The binder covers a mostly helical surface of an SCP2 domain-containing protein from Actinomycetota, where methionine, phenylalanine and other hydrophobic side chains lie among polar and charged ones.

The target sequence, possibly one domain of the full protein, is: MRVQYRVVVGKKDELVDGPDDADVVITVPLADIQADGFDPAVAFMQGRVKSAGSTGQLFTLLRSGDVAAALSRLASRP

The starting design, a 75-residue helical minibinder, is: SREIIEKKKYKDAKIAASLFFQILEHIDFISEEDQKEIDKVFDGLDNEELDIKFYERIIKILKNVLKRVLKRVNQ

Here is the predicted structure of the unmutated complex.
């Protein structure tokens, strides 16, 4: 399973990690990632995270904790 | 007030996320029926107004799924 992460930093400005033909695409605003106590699963249940891909693939990804780690790394890039 | 409602929604979103992670801890015990119920939750997150009644409904769904999953784990 291949994943693309997108962190929205502005109107037409995104930080992107992963291939354009990924099986799962996860998009999160930078402001949400930087908020104190950010938790991708909570943000998902708040409707703050956009995702594309099957529910089963999302389950695997959220269970592993990879989403939180990848978003943190991407949001920290200069 | 709006502040009270938004705090309740946030609390409910945290409850829903917690239930979801507990279900995921036992992913091998999720049945086809459970998967369909979880799909309804995700469809709702994408397509419905996320008001207090929505959160009450998805929390009930997730609690029922967790109950069934834990029953299978303990067999």
């Amino acid at each position: 399973m291949r994943v693309q992460y997108r962190v929205v930093v502005g109107k037409k400005d995104e930080l992107v990690d992963g291939p354009d033909d990924a099986d799962v695409v996860i998009t999160v605003p930078l402001a949400d990632i930087q908020a104190d106590g950010f938790d991708p699963a909570v943000a998902f249940m708040q409707g703050r995270v956009k995702s594309a891909g099957s529910t089963g693939q999302l389950f695997t990804l959220l269970r592993s904790g990879d989403v939180a780690a990848a978003l943190s790394r991407l949001a920290s890039r200069p | 007030s709006r502040e009270i409602i938004e705090k309740k929604k946030y609390k409910d979103a945290k409850i829903a996320a917690s239930l979801f992670f507990q279900i995921l801890e036992h992913i091998d015990f999720i049945s086809e029926e459970d998967q369909k119920e979880i799909d309804k939750v995700f469809d709702g997150l994408d397509n419905e107004e996320l008001d207090i009644k929505f959160y009450e409904r998805i929390i009930k769904i997730l609690k029922n799924v967790l109950k069934r999953v834990l029953k299978r784990v303990n067999q």

All structures and binding outcomes here come from a structure prediction model, and none has been measured in an experiment. Swaps always refer to binder residues.

## Candidate 1

Problem: What does A17→Y, in helix 1, do to the starting design?

Solution: It is predicted to diminish binding sharply. The binder's alanine rests against target A41 and V42, whereas with tyrosine the model cannot place the binder reliably. A space suited to a methyl group probably cannot take a large ring. The starting design stays.

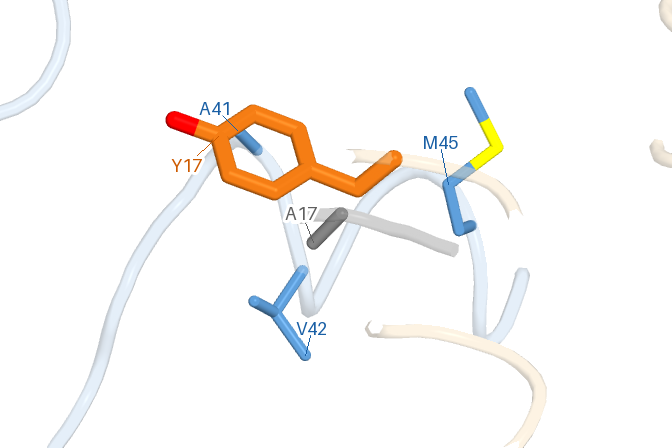
A17→Y beside target A41, V42 and M45, with the old side chain in gray, the new one in orange and target residues in blue. These views use one predicted model apiece and draw its polar contacts as dashes; only those that persist from model to model count as bonds in the text.

## Candidate 2

Problem: How does the design fare with F21→R in helix 1?

Solution: It ranks higher. Phenylalanine leans on target A41, while arginine forms a salt bridge with target D39, a charge pairing that may explain the gain. Binder A13 also picks up target Q46, and binder I27 and I30 reach target F59. This becomes the best design so far.

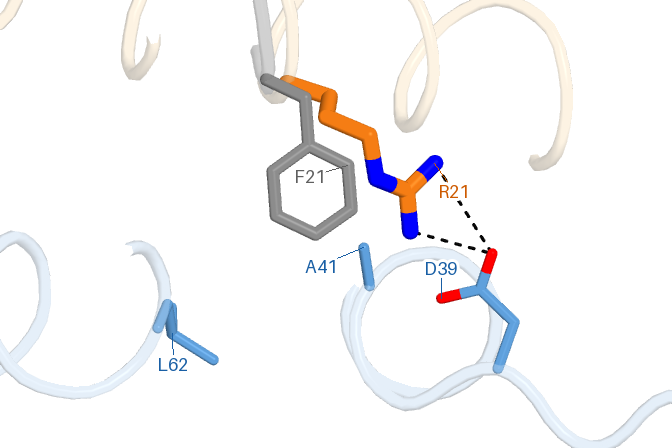
F21→R with target D39, A41 and L62.

## Candidate 3

Problem: What follows from Y10→E + A16→S + R21→V, all in helix 1?

Solution: Predicted binding is weaker. Glutamate lets go of target Q46, and valine trades the salt bridge with target D39 for a glancing touch on A41. Serine still meets target M45, but binder L24 leaves target L62. The lost contacts plausibly matter, though no single swap can be blamed, and none is kept.

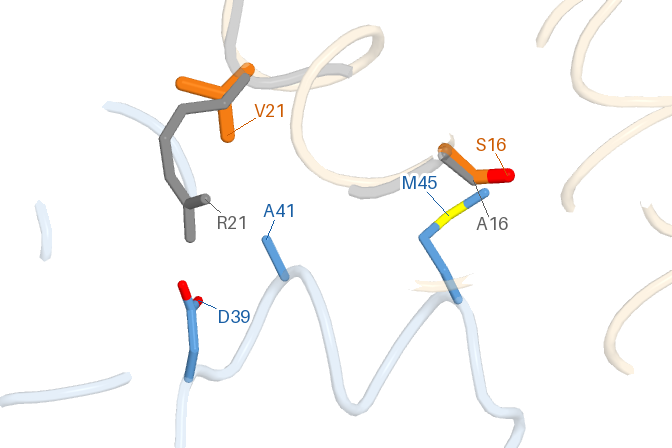
R21→V and A16→S with target D39, A41 and M45.

## Candidate 4

Problem: Y10→F + L45→V + Y55→R alters helices 1, 2 and 3, respectively. Where does it rank?

Solution: Far lower than the best design so far. Binder Y55 lies against target M45 and hydrogen-bonds to its backbone, and arginine does neither. The shorter valine also loses target M45, and phenylalanine only grazes target Q46. Other contacts shift too, but uncovering the methionine is a likely cost. The set is dropped.

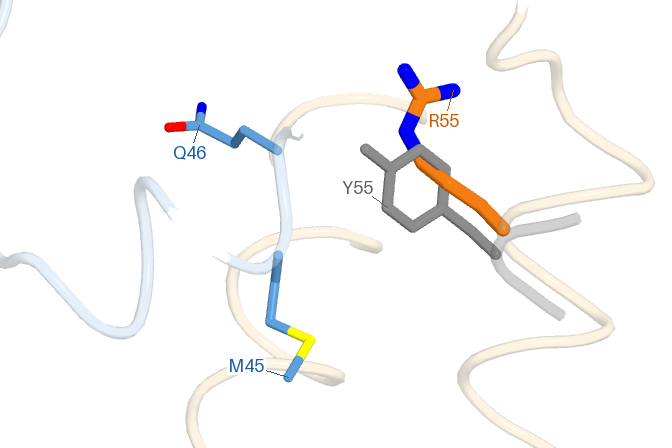
Y55→R with target M45 and Q46.

## Candidate 5

Problem: What is the effect of F20→M + R21→F + L24→Y along helix 1?

Solution: The combination is predicted to boost binding. Methionine keeps target F59 while giving up M45 and L62. Phenylalanine at 21 forfeits the salt bridge but spreads across target A41, F59, L62 and R63, much more than it covers in the starting design. Tyrosine lies over target T55, G56 and F59, with a backbone hydrogen bond to R63. A slimmer residue at 20 may let both rings settle, although the swaps are not tested separately. All three carry forward.

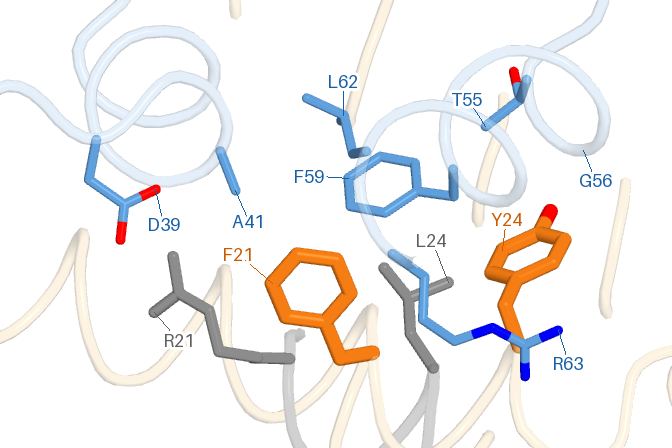
L24→Y and R21→F with target D39, A41, T55, G56, F59, L62 and R63.

## Candidate 6

Problem: How does Y10→H + A16→F + V41→W, spanning helices 1 and 2, compare?

Solution: It is expected to hurt binding badly. Histidine hydrogen-bonds to target Q46 but leaves target V42, and tryptophan finds no lasting partner. Phenylalanine sits against target M45, which loses binder A13 and L45 and meets binder A17, M20 and F42 instead. Added bulk may be disturbing the fit around the methionine. The swaps are discarded.

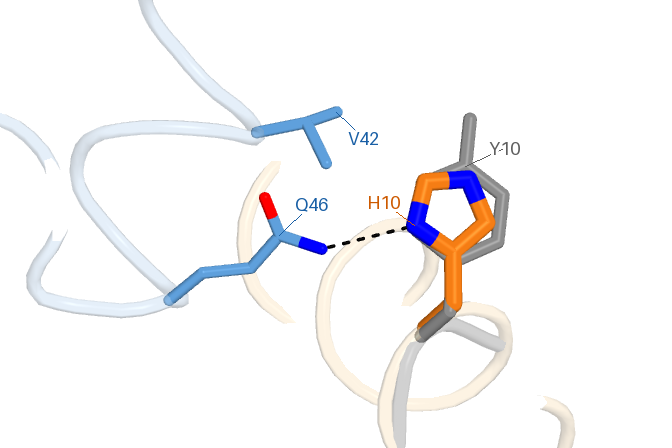
Y10→H with target V42 and Q46.

## Candidate 7

Problem: What happens with A17→I in helix 1?

Solution: Predicted binding is about the same. Isoleucine keeps target A41 and exchanges target V42 for M45 and F59. Binder Y24 gains a hydrogen bond to target T55, while binder Y10 loses target Q46. Gains and losses may cancel, and alanine stays.

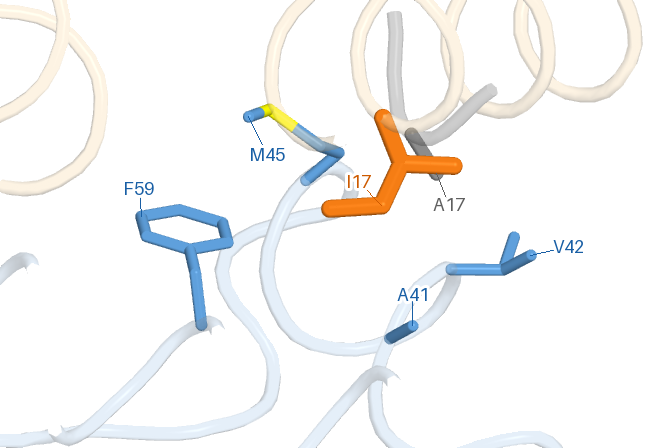
A17→I with target A41, V42, M45 and F59.

## Candidate 8

Problem: Does I58→M, in helix 3, move the ranking?

Solution: The ranking holds roughly level. Both hydrophobic side chains merely brush target M45, suggesting that this position is peripheral to the interface. Isoleucine is retained.

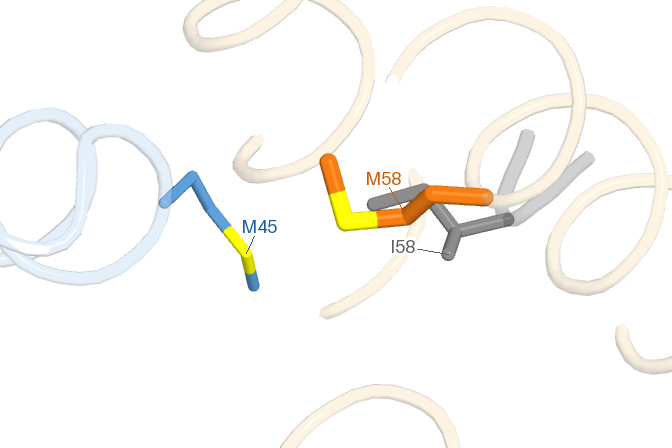
I58→M with target M45.

## Candidate 9

Problem: What does A16→V do in helix 1?

Solution: It leaves predicted binding essentially unchanged. Valine meets target M45 as alanine does, and binder M20 now touches that methionine too. A small branched side chain seems to fit without adding much, so the swap is not adopted.

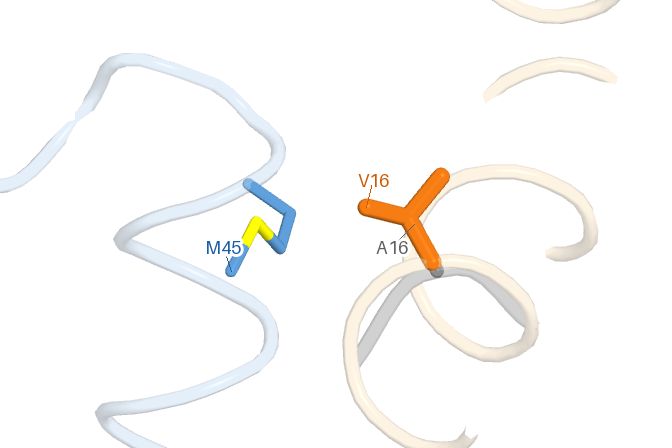
A16→V with target M45.

## Candidate 10

Problem: How does F42→V, in helix 2, affect the design?

Solution: Predicted binding is stronger. Phenylalanine touches target F44, T55 and F59, whereas valine keeps only F44, and binder Y10 also loses target Q46. These losses do not explain the improvement, though the rigid ring may have been an awkward fit. The valine variant becomes the best design so far.

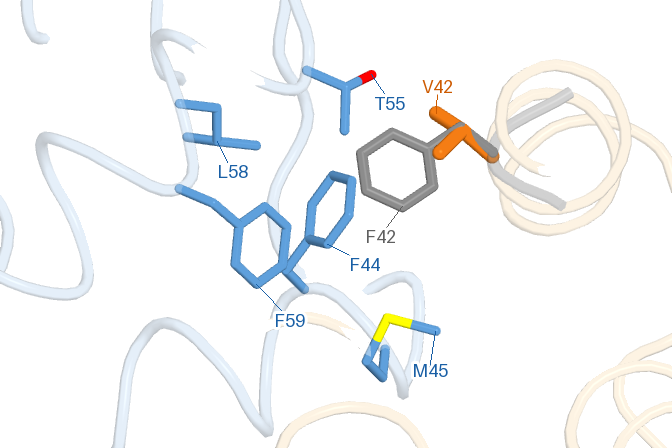
F42→V with target F44, M45, T55, L58 and F59.

## Candidate 11

Problem: What comes of V42→R at the same position?

Solution: The candidate ranks about level. Arginine stays against target F44 and adds hydrogen bonds to target S51, T55 and the backbone of G53. The cost of stripping water from a flexible, charged side chain and fixing it in place may offset those bonds. Valine remains.

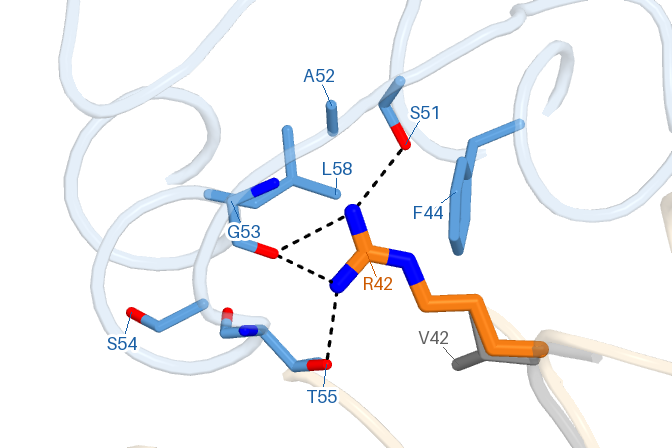
V42→R with target F44, S51, G53, T55 and their neighbors.

## Candidate 12

Problem: With valine now at binder position 42, how does A17→I fare?

Solution: It ranks lower. Isoleucine again keeps target A41 and trades target V42 for M45 and F59. Binder M20 gains target M45, and binder D39 hydrogen-bonds to target T55. The contacts offer no clear cause, but the earlier neutral result suggests that tolerance for bulk here depends on the surrounding design. Alanine is kept.

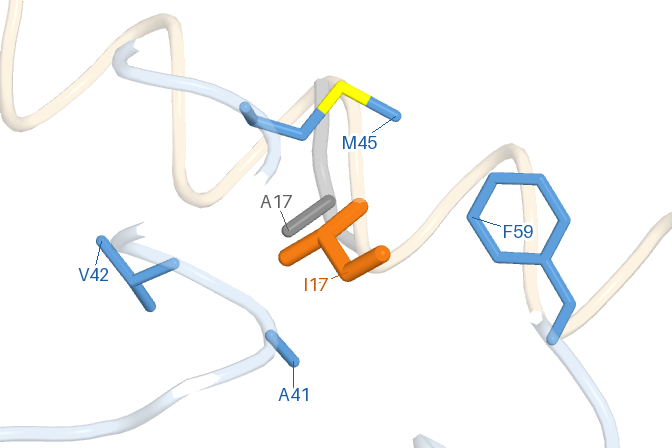
A17→I among target A41, V42, M45 and F59.

## Candidate 13

Problem: K11→E reverses a charge on helix 1. What is the result?

Solution: Predicted binding hardly changes. Neither lysine nor glutamate makes a persistent contact with the target, which probably explains why the charge matters so little. Lysine stays.

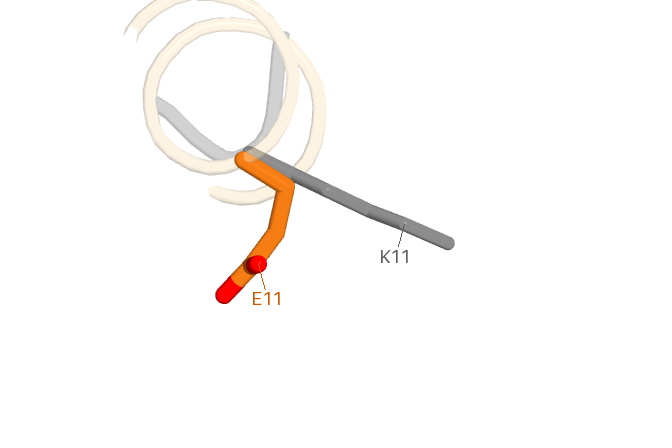
K11→E, with no target residue near enough to be drawn.

## Candidate 14

Problem: How does Y24→D + L50→Y + Y55→H, in helix 1, a loop and helix 3, respectively, perform?

Solution: Predicted binding is much weaker. Aspartate keeps target F59 and gains a hydrogen bond to T60 and a salt bridge with R63, but uncovers T55 and G56. Binder position 50 loses its faint touch on target Q46 and G47, while histidine preserves the bond to the target M45 backbone. The new polar contacts may be a poor substitute for the ring at 24, though the other swaps could share the blame. None is kept.

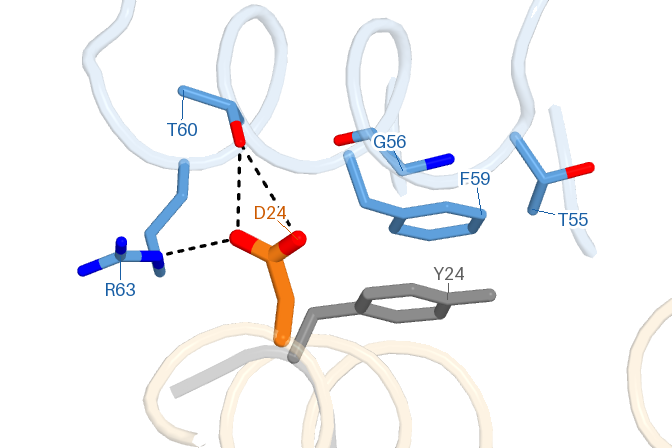
Y24→D with target T55, G56, F59, T60 and R63.

## Candidate 15

Problem: What does the loop swap L50→V do alone?

Solution: It is expected neither to help nor to hurt. Leucine skims target Q46 and G47, valine skims M45 and Q46, and binder M20 gains target M45. Such light contact from the loop probably contributes little, and leucine remains.

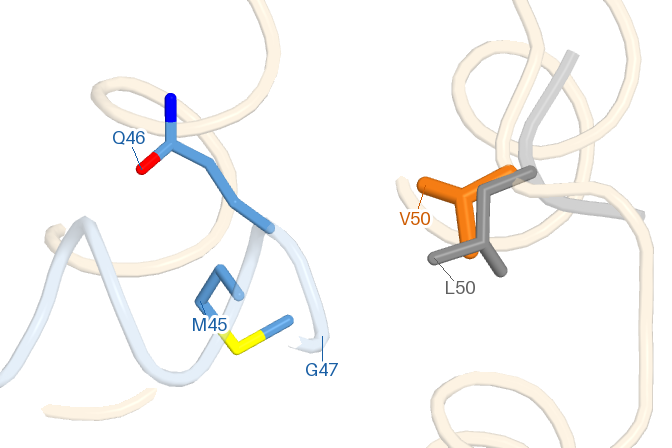
L50→V with target M45, Q46 and G47.

## Candidate 16

Problem: Where does F21→L, in helix 1, rank?

Solution: About even with the best design so far. Leucine covers the same target residues, A41, F59, L62 and R63, while binder M20 and I27 pick up target M45 and G56, respectively. Hydrophobic coverage here seems not to require a ring. The design keeps phenylalanine.

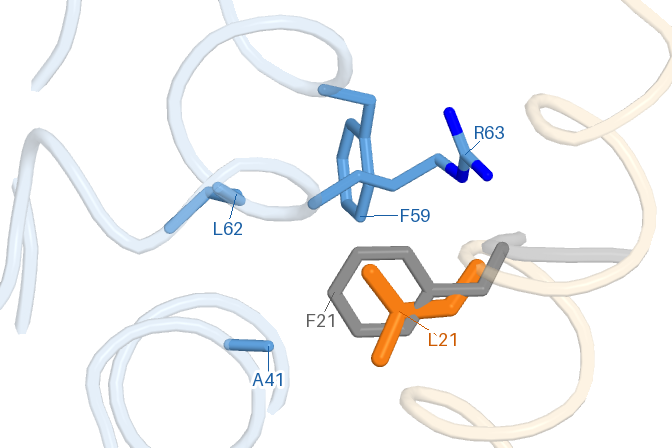
F21→L with target A41, F59, L62 and R63.

## Candidate 17

Problem: What is the outcome of A16→Y in helix 1?

Solution: The swap is predicted to diminish binding greatly. Tyrosine still touches target M45, but binder A17 slips off target V42 and, along with binder M20, meets that methionine. Since valine is tolerated and the combination containing phenylalanine here also ranks far lower, a large ring probably pushes the helix out of position. Alanine stays.

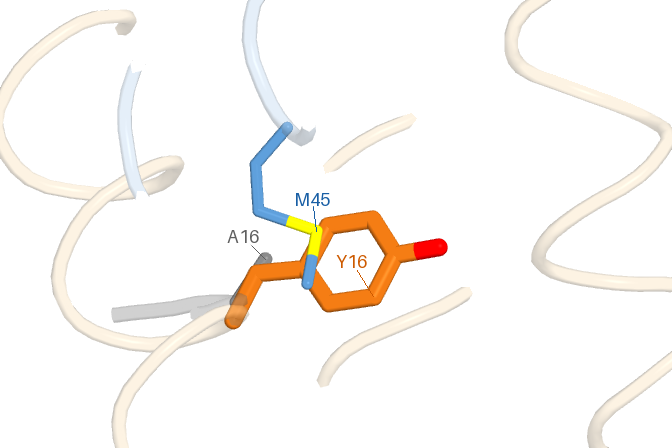
A16→Y with target M45.

## Candidate 18

Problem: How does K14→R, in helix 1, compare?

Solution: The two designs rank alike. Both side chains rest on target V42, presumably through the hydrocarbon stretch that lysine and arginine share. The swap is not carried forward.

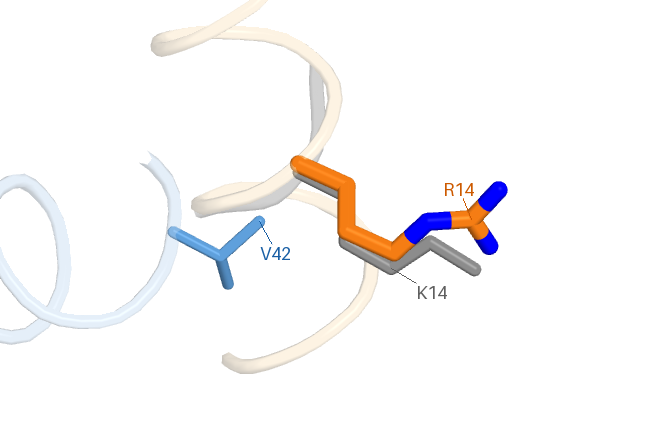
K14→R with target V42.

## Candidate 19

Problem: What does A16→S, in helix 1, do on its own?

Solution: Predicted binding stays much the same. Serine preserves the contact with target M45, which binder M20 also reaches. Small size seems to matter more here than polarity. This hints that the other swaps account for the drop in candidate 3, although the surrounding design differs. Alanine is retained.

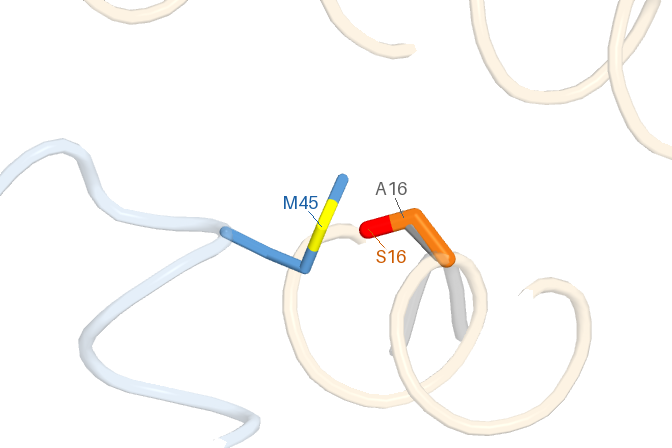
A16→S with target M45.

## What the predictions favor

The best design overall is candidate 10, which ranks far higher than the start. It carries F20→M + L24→Y + F42→V, with position 21 back at phenylalanine.

Its sequence is: SREIIEKKKYKDAKIAASLMFQIYEHIDFISEEDQKEIDKVVDGLDNEELDIKFYERIIKILKNVLKRVLKRVNQ

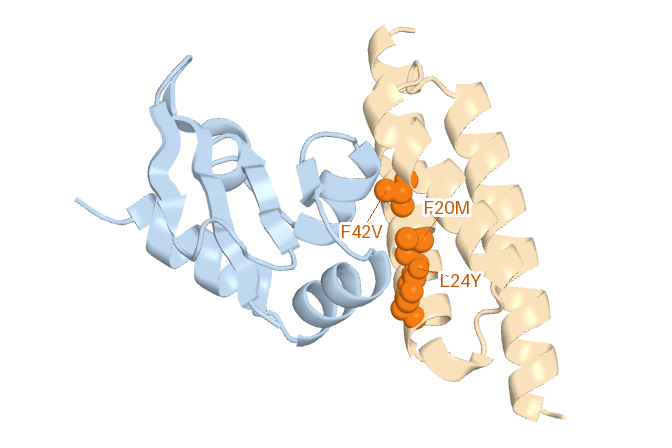
The whole final complex, with the target in pale blue, the binder in pale orange and side chains that differ from the start as orange spheres.

The predictions favor a largely hydrophobic interface carried by binder helix 1. Binder A13 and A16 sit against target M45, and binder A17 against target A41 and V42, with binder Y10 and K14 also on that valine. Small side chains suit this stretch: alanine, serine or valine at 16, and preferably alanine at 17. Farther along, the favored set is methionine at 20, phenylalanine or leucine at 21, and tyrosine at 24, which together cover target F59 and its neighbors.

On helix 2, position 42 faces target F44 and ranks higher with valine than with phenylalanine, while arginine matches valine. Binder L45 lies against target F44 and M45, and binder Y55, on helix 3, hydrogen-bonds to that methionine's backbone. Both look worth keeping, though they are changed only in combinations. Binder D46 forms a modelled salt bridge with target K50, whose contribution is untested.

The predictions disfavor large aromatic rings at 16 and 17, as well as the combinations that remove L45 and Y55 together or put aspartate at 24. Extra hydrogen bonds or salt bridges do not reliably strengthen predicted binding. What the model appears to favor is close, uncrowded hydrophobic contact around target M45 and F59.